# Changing a nanobody against a protein glutaminase domain

The target is a protein glutaminase domain-containing protein from Candidatus Dojkabacteria.

Target sequence: MPEIGAIDPSELAFTEITNVFQRYISRQGNRIDPDGIACKQHAMHLLESLEKRTNVSRFAYGKVTKANPEGDNLKHKGGGVYNFHYFVIATIGEDRYVLDPYLANRIDIPIRYETYLETAYENPEAVIFSTPQIPQNSRRTILY

Starting nanobody, numbered sequentially along the chain: EVQLVESGGGLVQAGGSLRLSCVASGIDIEDNIMAWYRQPPGNERDWVATITNEDAVLADSVKGRFTVSRDNAKNTLYLQMNSLEPEDTATYYCWDDDYQIWGQGTLVTVSS

In silico complex, binder last:
């Protein structure tokens, strides 16, 4: 079959997830809540939209929490102060990207995993990153 | 039964090294948030390090001297302590944040 131009599959995948992410932010109708209370729900809804509307890449949840449990809270540059925060991780080839709706007023594209903490937090040294495993049906139950 | 058991403590001279181990039983630590704390004699417990399945962060006082790691096949958390100083003298505890449990502790004494 003839191809329409030579498109790098990784660039196509990045464009697809970016379009879905930007559409998710735009179609919320309301700003993402400034207190971050619904961050897990937004991560779950965004991941569901990505799975339904793209053909490429793996998606997972990402979580940050306080590196020192008795230390400073996370100072998110989107305006919130949290004990923890959830978002989506997209993997394209060997590269990982963070999609964080709570940064949408500053950054509305995927952020490279390696730069996310410095990009998203005023106090990145107080933040530690993990990728929690959440079963599909437990994901819906846990959030509600 | 779920347990965390620390070992590897002892007497060491300043500038020396020790590796502490925390063996978990009854749970799988692979994806858990785990931490090391220490309690100097007569003082409050201090945070030393935290490790997740993605990252590790150490307290400023030990950065560059200590490292934290885990061996999932042995279900064991490690604290490698280099360039030890007398101020590192403490009982060291491991902590599993997911299960909210402590180990019994292992004493590290650093002599001048």
């Amino acid at each position: 079959m003839p191809e329409i131009g030579a498109i790098d599959p990784s660039e196509l995948a990045f464009t697809e997830i970016t379009n879905v992410f930007q559409r998710y932010i735009s179609r919320q109708g309301n700003r993402i809540d400034p207190d971050g209370i619904a961050c897990k729900q937004h991560a779950m809804h965004l991941l569901e939209s990505l799975e339904k509307r793209t053909n490429v890449s793996r998606f997972a949840y990402g979580k940050v929490t306080k590196a020192n449990p008795e230390g400073d809270n996370l100072k998110h540059k989107g305006g919130g102060v949290y004990n923890f925060h959830y978002f989506v991780i997209a993997t394209i080839g060997e590269d990982r990207y963070v999609l964080d709706p709570y940064l949408a007023n500053r950054i509305d594209i995927p952020i490279r995993y390696e730069t996310y903490l410095e990009t998203a937090y005023e106090n990145p040294e107080a933040v530690i990153f993990s990728t929690p495993q959440i079963p599909q049906n437990s994901r819906r139950t846990i959030l509600y | 039964e779920v347990q965390l058991v620390e070992s590897g403590g002892g007497l060491v001279q300043a500038g020396g090294s020790l590796r502490l181990s925390c063996v978990a039983s009854g749970i799988d630590i692979e994806d858990n948030i785990m931490a090391w704390y220490r309690q100097p004699p007569g003082n409050e417990r201090d945070w030393v390090a935290t490790i997740t399945n993605e990252d590790a962060v150490l307290a400023d006082s030990v950065k560059g001297r200590f490292t934290v790691s885990r061996d999932n096949a042995k279900n064991t958390l490690y604290l490698q302590m280099n360039s030890l100083e007398p101020e590192d003298t403490a009982t060291y505890y491991c902590w599993d944040d997911d299960y909210q449990i402590w180990g019994q502790g292992t004493l590290v004494t650093v002599s001048s």

All structures and outcomes here are computed, with a predicted interface score standing in for any measurement.

## Asparagine 53 to serine, aspartate 55 to tyrosine

Both changes lie in the binder's CDR2, where Asn53 hydrogen-bonds to target Thr131 and Asp55 rests against target Ile128.

This design is far inferior by the score, so the starting sequence stays. The binder cannot be placed reliably, leaving no new contacts to inspect. Serine may be too short to reach Thr131, or tyrosine too bulky for its site, but their effects cannot be separated.

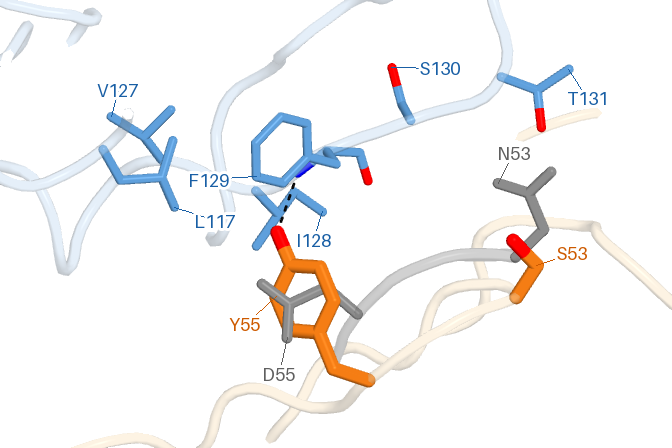
Aspartate 55 to tyrosine and asparagine 53 to serine, with old side chains gray, new ones orange and target residues, including Ile128 and Thr131, blue. In every panel, a dashed line is a polar contact in that particular model; only those that persist from model to model count as bonds in the text.

## Glutamate 54 to isoleucine, valine 57 to lysine

In CDR2, Glu54 forms a salt bridge with target Arg96, hydrogen-bonds to Tyr113 and Thr131, and lies against Phe129 through Thr131. Binder Val57 touches target Ala67 and Ile128.

By the score, the result is far superior, and both changes are carried forward. Ile54 keeps only the packing against target Phe129 and Ser130. Lys57 retains valine's contacts and adds hydrogen bonds to the backbone of target Pro124 and Val127. Nearby, binder Asp55 gains a bond to the target backbone at Phe129, while binder Asn53 loses its own at Thr131.

Lysine probably fits because its carbon chain covers nonpolar surface while its amine reaches backbone carbonyls. This design alone cannot divide the credit between the changes.

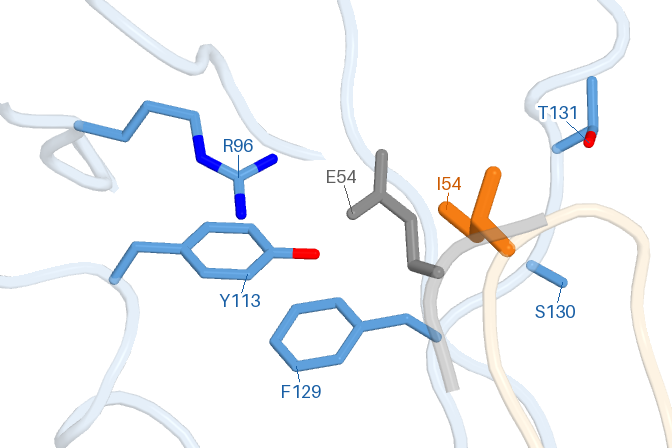
Glutamate 54 to isoleucine, beside target Arg96, Tyr113 and Phe129.

## Glutamate 30 to lysine, isoleucine 33 to valine, aspartate 55 to glutamate

In CDR1, Glu30 has no lasting target contact, and Ile33 grazes target Thr65 and Ser130. In CDR2, Asp55 lies against target Ile128 and Phe129, bonding to the latter's backbone.

The design is superior by the score and becomes the best so far, with all three changes kept. Their direct contacts stay the same, but binder framework residue Lys63 gains a salt bridge with target Glu125. A small shift in docking may help, though no single change can be credited.

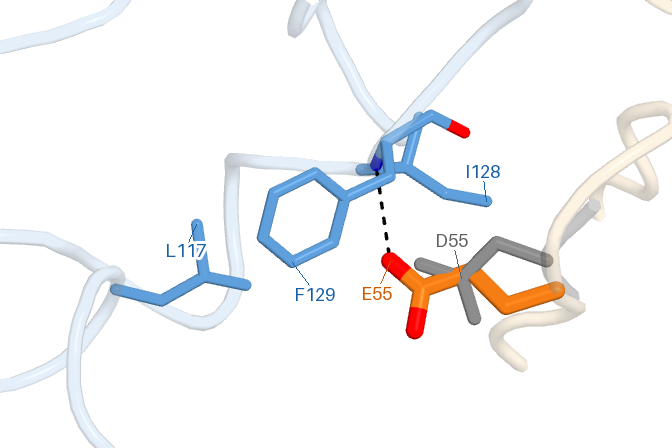
Aspartate 55 to glutamate, with target Leu117, Ile128 and Phe129.

## Alanine 56 to threonine, tyrosine 99 to asparagine

Ala56 in CDR2 only brushes target Ile128, and Tyr99 in CDR3 has no consistent partner on the target.

The score is about level with that of the best design so far, and neither change is kept. Thr56 brushes the same residue and Asn99 stays uninvolved, suggesting that both positions are peripheral.

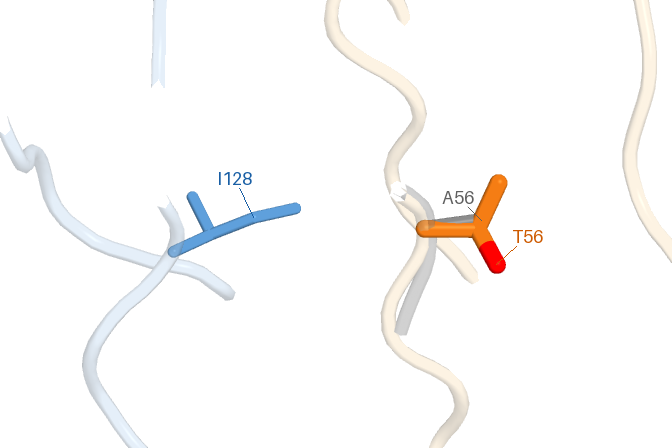
Alanine 56 to threonine, next to target Ile128.

## Aspartate 31 to glycine, asparagine 53 to aspartate, isoleucine 54 to phenylalanine

Asp31 in CDR1 and Asn53 in CDR2 each lightly touch target Thr131. Binder Ile54 sits against target Phe129 and Ser130.

This combination is far inferior by the score and is dropped. Phe54 extends its packing to target Thr131, Gly31 grazes target Ser130 and Thr131, and Asp53 has no stable contact. The binder gains contacts with target Ala67, but its framework residues Tyr37 and Arg45 let go of target Glu70. The larger ring may tilt the binder away from that residue, although the other changes could also be responsible.

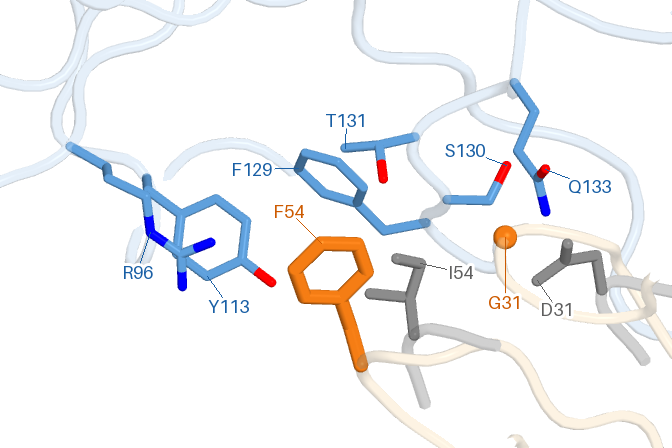
Isoleucine 54 to phenylalanine and aspartate 31 to glycine, near target Phe129, Ser130 and Thr131.

## Aspartate 31 to proline, lysine 57 to arginine, aspartate 97 to asparagine

Binder Asp31 grazes target Thr131, and Asp97 in CDR3 rests on target Pro69. Binder Lys57 lies along target Ala67, Val127 and Ile128, bonding to the backbone of Pro124 and Val127.

By the score the design is about equal, so the best so far stands. Pro31 now packs against target Thr131, and Asn97 still meets target Pro69. Arg57 keeps one backbone bond, to target Val127, which suggests that another long, positive side chain can serve. Binder Thr50 leaves target Ile128 and binder Lys63 loses its salt bridge, with no evident net cost.

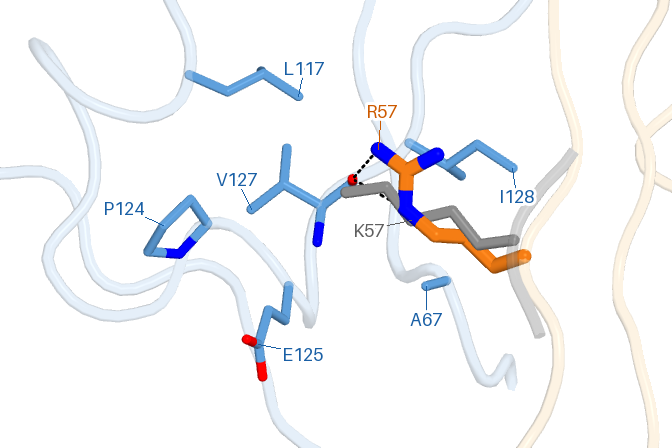
Lysine 57 to arginine, among target Ala67, Pro124, Val127 and Ile128.

## Isoleucine 54 to glutamate, alanine 56 to serine

In CDR2, Ile54 contacts target Phe129 and Ser130, while Ala56 skims target Ile128.

The pair is inferior by the score and is not kept. Ser56 behaves like alanine. Glu54 recovers its salt bridge to target Arg96 and its bonds to Tyr113 and Thr131, yet binder Tyr37 loses its hydrogen bonds to target Asn68 and Glu70. A carboxylate must shed water to enter an interface, and its new bonds may not repay both that cost and the disturbed framework contacts.

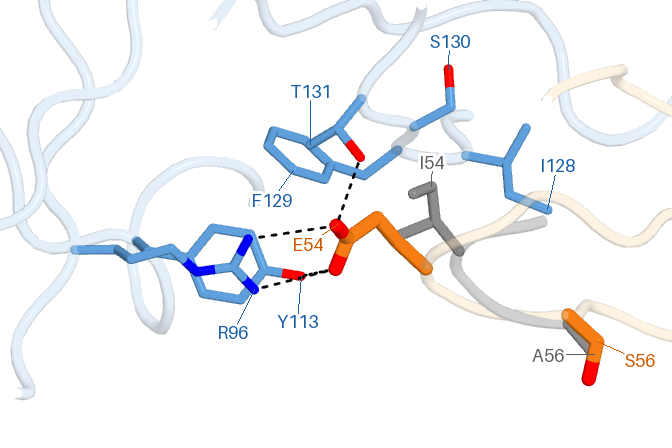
Isoleucine 54 to glutamate and alanine 56 to serine, with target Arg96, Tyr113 and Ile128.

## Glutamate 55 to phenylalanine, lysine 57 to valine

Both CDR2 residues lie against target Ile128 and bond to the target backbone, Glu55 at Phe129 and Lys57 at Pro124 and Val127.

The score rates this design far inferior, and it is discarded. No dependable arrangement of the complex is predicted. Valine cannot make lysine's side-chain hydrogen bonds, a likely cost. Tyrosine at binder position 55 also accompanied an uncertain complex, so aromatic rings may fit poorly there, though neither is tested alone.

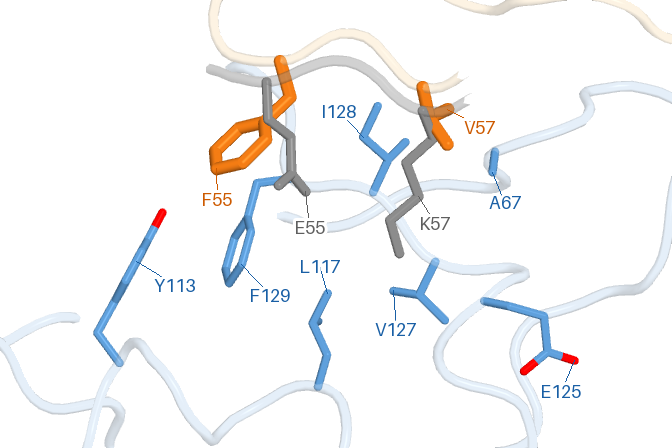
Lysine 57 to valine and glutamate 55 to phenylalanine, with target Ala67, Val127, Ile128 and Phe129.

## Asparagine 32 to aspartate, isoleucine 54 to glutamate

Asn32 in CDR1 makes no persistent target contact, whereas Ile54 in CDR2 leans on target Phe129 and Ser130.

This design is inferior by the score, leaving the best so far in place. Asp32 stays out of the interface. Glu54 again engages target Arg96, Tyr113 and Thr131, and binder Tyr37 again loses its bonds to target Asn68 and Glu70. The same pattern with a different companion change points to glutamate as the likely cause.

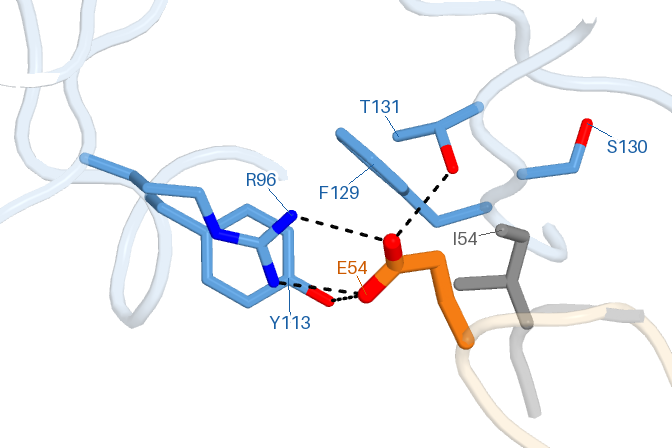
Isoleucine 54 to glutamate, near target Arg96, Tyr113 and Thr131.

## Lysine 57 to methionine, aspartate 97 to asparagine, aspartate 98 to valine

Binder Lys57 bonds to the backbone of target Pro124 and Val127. In CDR3, Asp97 meets target Pro69 and Asp98 just reaches target Gln133.

By the score, the design is far inferior and is set aside. Met57 touches only target Ala67, and neither new CDR3 residue holds a contact. Methionine offers length without an amine, so the missing backbone bonds are a plausible cause, though the CDR3 changes may contribute.

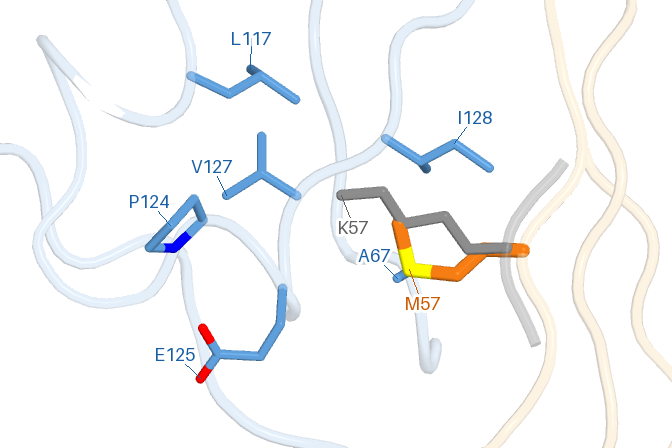
Lysine 57 to methionine, beside target Ala67, Pro124 and Val127.

## Aspartate 31 to glutamate, threonine 50 to proline, isoleucine 54 to valine

Asp31 in CDR1 brushes target Thr131. In CDR2, Thr50 bonds to the backbone of target Ala67 and touches Ile128, while binder Ile54 rests on target Phe129 and Ser130.

The result is far inferior by the score, and none of the changes is kept. The predicted placement is too uncertain to give contacts. Proline is the chief suspect, since it lacks both threonine's hydroxyl and a backbone NH and can distort a strand, but it is not isolated here.

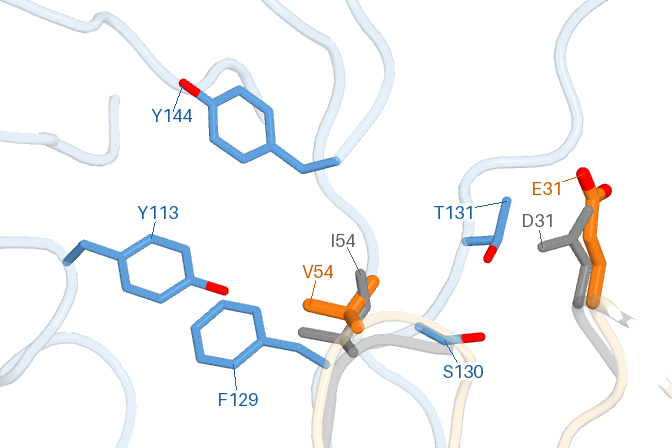
Isoleucine 54 to valine and aspartate 31 to glutamate, near target Phe129, Ser130 and Thr131.

## Isoleucine 54 to glutamate, glutamate 55 to aspartate, lysine 57 to valine

These changes restore the starting CDR2. Ile54, Glu55 and Lys57 together cover target Val127 through Ser130, and the latter two binder residues bond to the target backbone.

This reversal is far inferior by the score and is rejected. Glu54 regains its polar partners, but Asp55 and Val57 make no backbone bonds, and binder Tyr37 loses its hold on target Asn68 and Glu70. The drop exceeds those seen when Glu54 is paired with Lys57, suggesting an added cost at position 55, 57 or both.

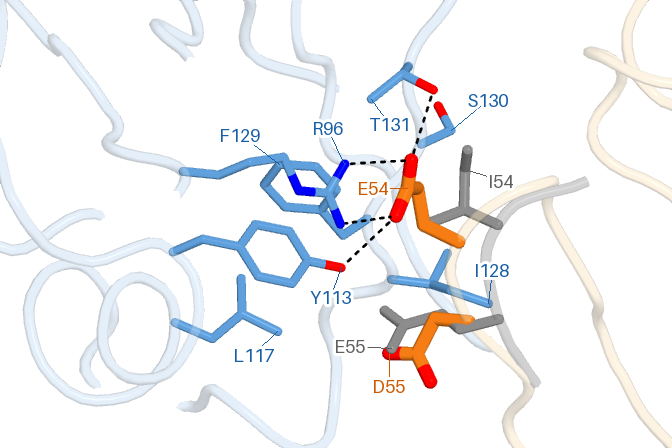
Isoleucine 54 to glutamate and glutamate 55 to aspartate, with target Arg96, Ile128 and Phe129.

## Valine 33 to isoleucine, isoleucine 54 to glutamate

Val33 in CDR1 makes glancing contact with target Thr65 and Ser130, and Ile54 in CDR2 packs against target Phe129 and Ser130.

The score marks this design as inferior, so the best so far is unchanged. Ile33 touches the target as lightly as valine. Glu54 rebuilds its polar network, while binder Tyr37 loses its two hydrogen bonds and binder Asp97 leaves target Pro69. Glutamate seems to gain local bonds at the expense of the more distant target loop.

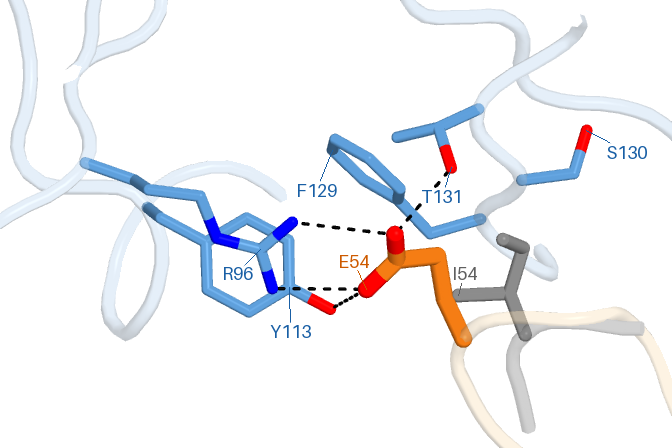
Isoleucine 54 to glutamate, with target Arg96, Phe129 and Ser130.

## Isoleucine 54 to glutamate, lysine 57 to valine, aspartate 97 to asparagine

Binder Ile54 touches target Phe129 and Ser130, Lys57 bonds to target Pro124 and Val127, and Asp97 rests on target Pro69.

Far inferior by the score, this design is also dropped. Glu54 makes its usual bonds as binder Tyr37 loses its own, Val57 keeps only packing contacts, and Asn97 merely grazes target Pro69. Since Glu55 is retained and Asn97 was tolerated in another combination, losing lysine probably explains the larger drop.

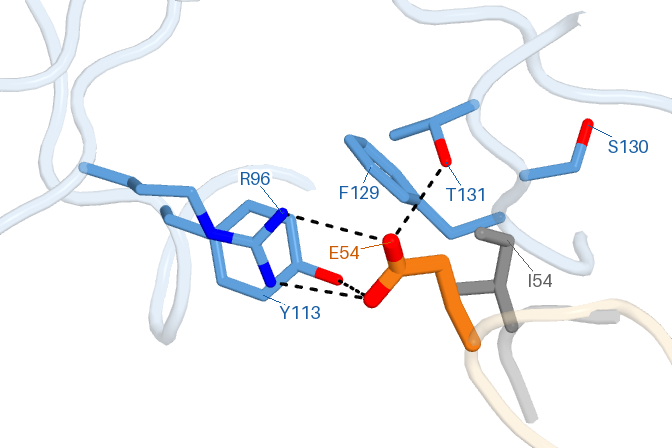
Isoleucine 54 to glutamate, beside target Arg96, Tyr113 and Phe129.

## Lysine 57 to serine, aspartate 97 to proline, aspartate 98 to glutamate

Binder Lys57 spans target Ala67, Val127 and Ile128 and makes its backbone bonds. In CDR3, Asp97 contacts target Pro69 and Asp98 skims target Gln133.

The design is far inferior by the score and is not adopted. Pro97 and Glu98 preserve the old contacts, but Ser57 only brushes target Ala67 and Ile128. Serine can donate a hydrogen bond, yet appears too short to reach lysine's partners. An effect of proline on the shape of CDR3 remains possible.

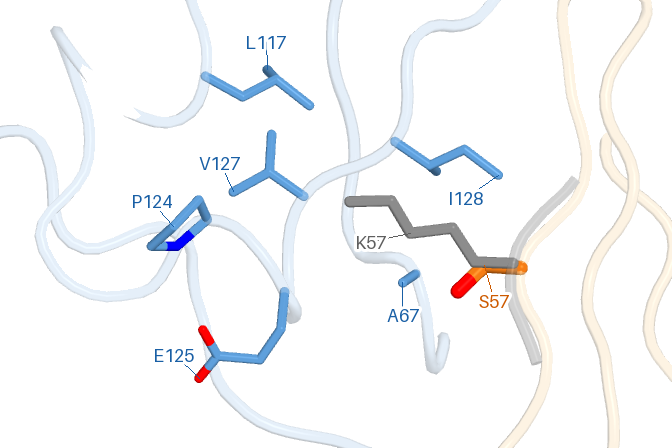
Lysine 57 to serine, among target Ala67, Pro124, Val127 and Ile128.

## The best design and what the target wants

The best design overall is far superior to the start by the score. It carries glutamate 30 to lysine, isoleucine 33 to valine, glutamate 54 to isoleucine, aspartate 55 to glutamate and valine 57 to lysine.

Final sequence: EVQLVESGGGLVQAGGSLRLSCVASGIDIKDNVMAWYRQPPGNERDWVATITNIEAKLADSVKGRFTVSRDNAKNTLYLQMNSLEPEDTATYYCWDDDYQIWGQGTLVTVSS

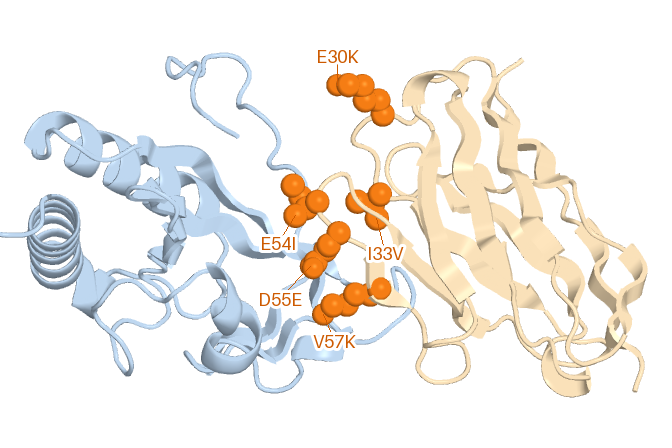
The final complex, with the target pale blue, the binder pale orange and side chains that differ from the start as orange spheres.

The predictions favor a binder that holds two patches at once. Along target Val127 through Ser130, CDR2 combines packing with hydrogen bonds to the backbone, including those from binder Thr52 and Glu55 to target Phe129. The target loop from Ala67 to Glu70 is held by binder Ala35, Tyr37, Arg45, Trp47, Thr50, Trp95 and Asp97.

At binder position 57, the predictions favor a long, positive hydrogen-bond donor: lysine, or apparently arginine. At 54 they favor nonpolar isoleucine over glutamate, despite glutamate's salt bridge. Glutamate at 55 and threonine at 50 are worth keeping, while 56 and 99 appear tolerant.

They disfavor valine, methionine and serine at 57. Aromatic rings at 54 or 55, proline at 50, and serine or aspartate at 53 are also suspect, though each appears only alongside other changes. A new polar contact seems worthwhile only if the rest of the predicted interface stays in place.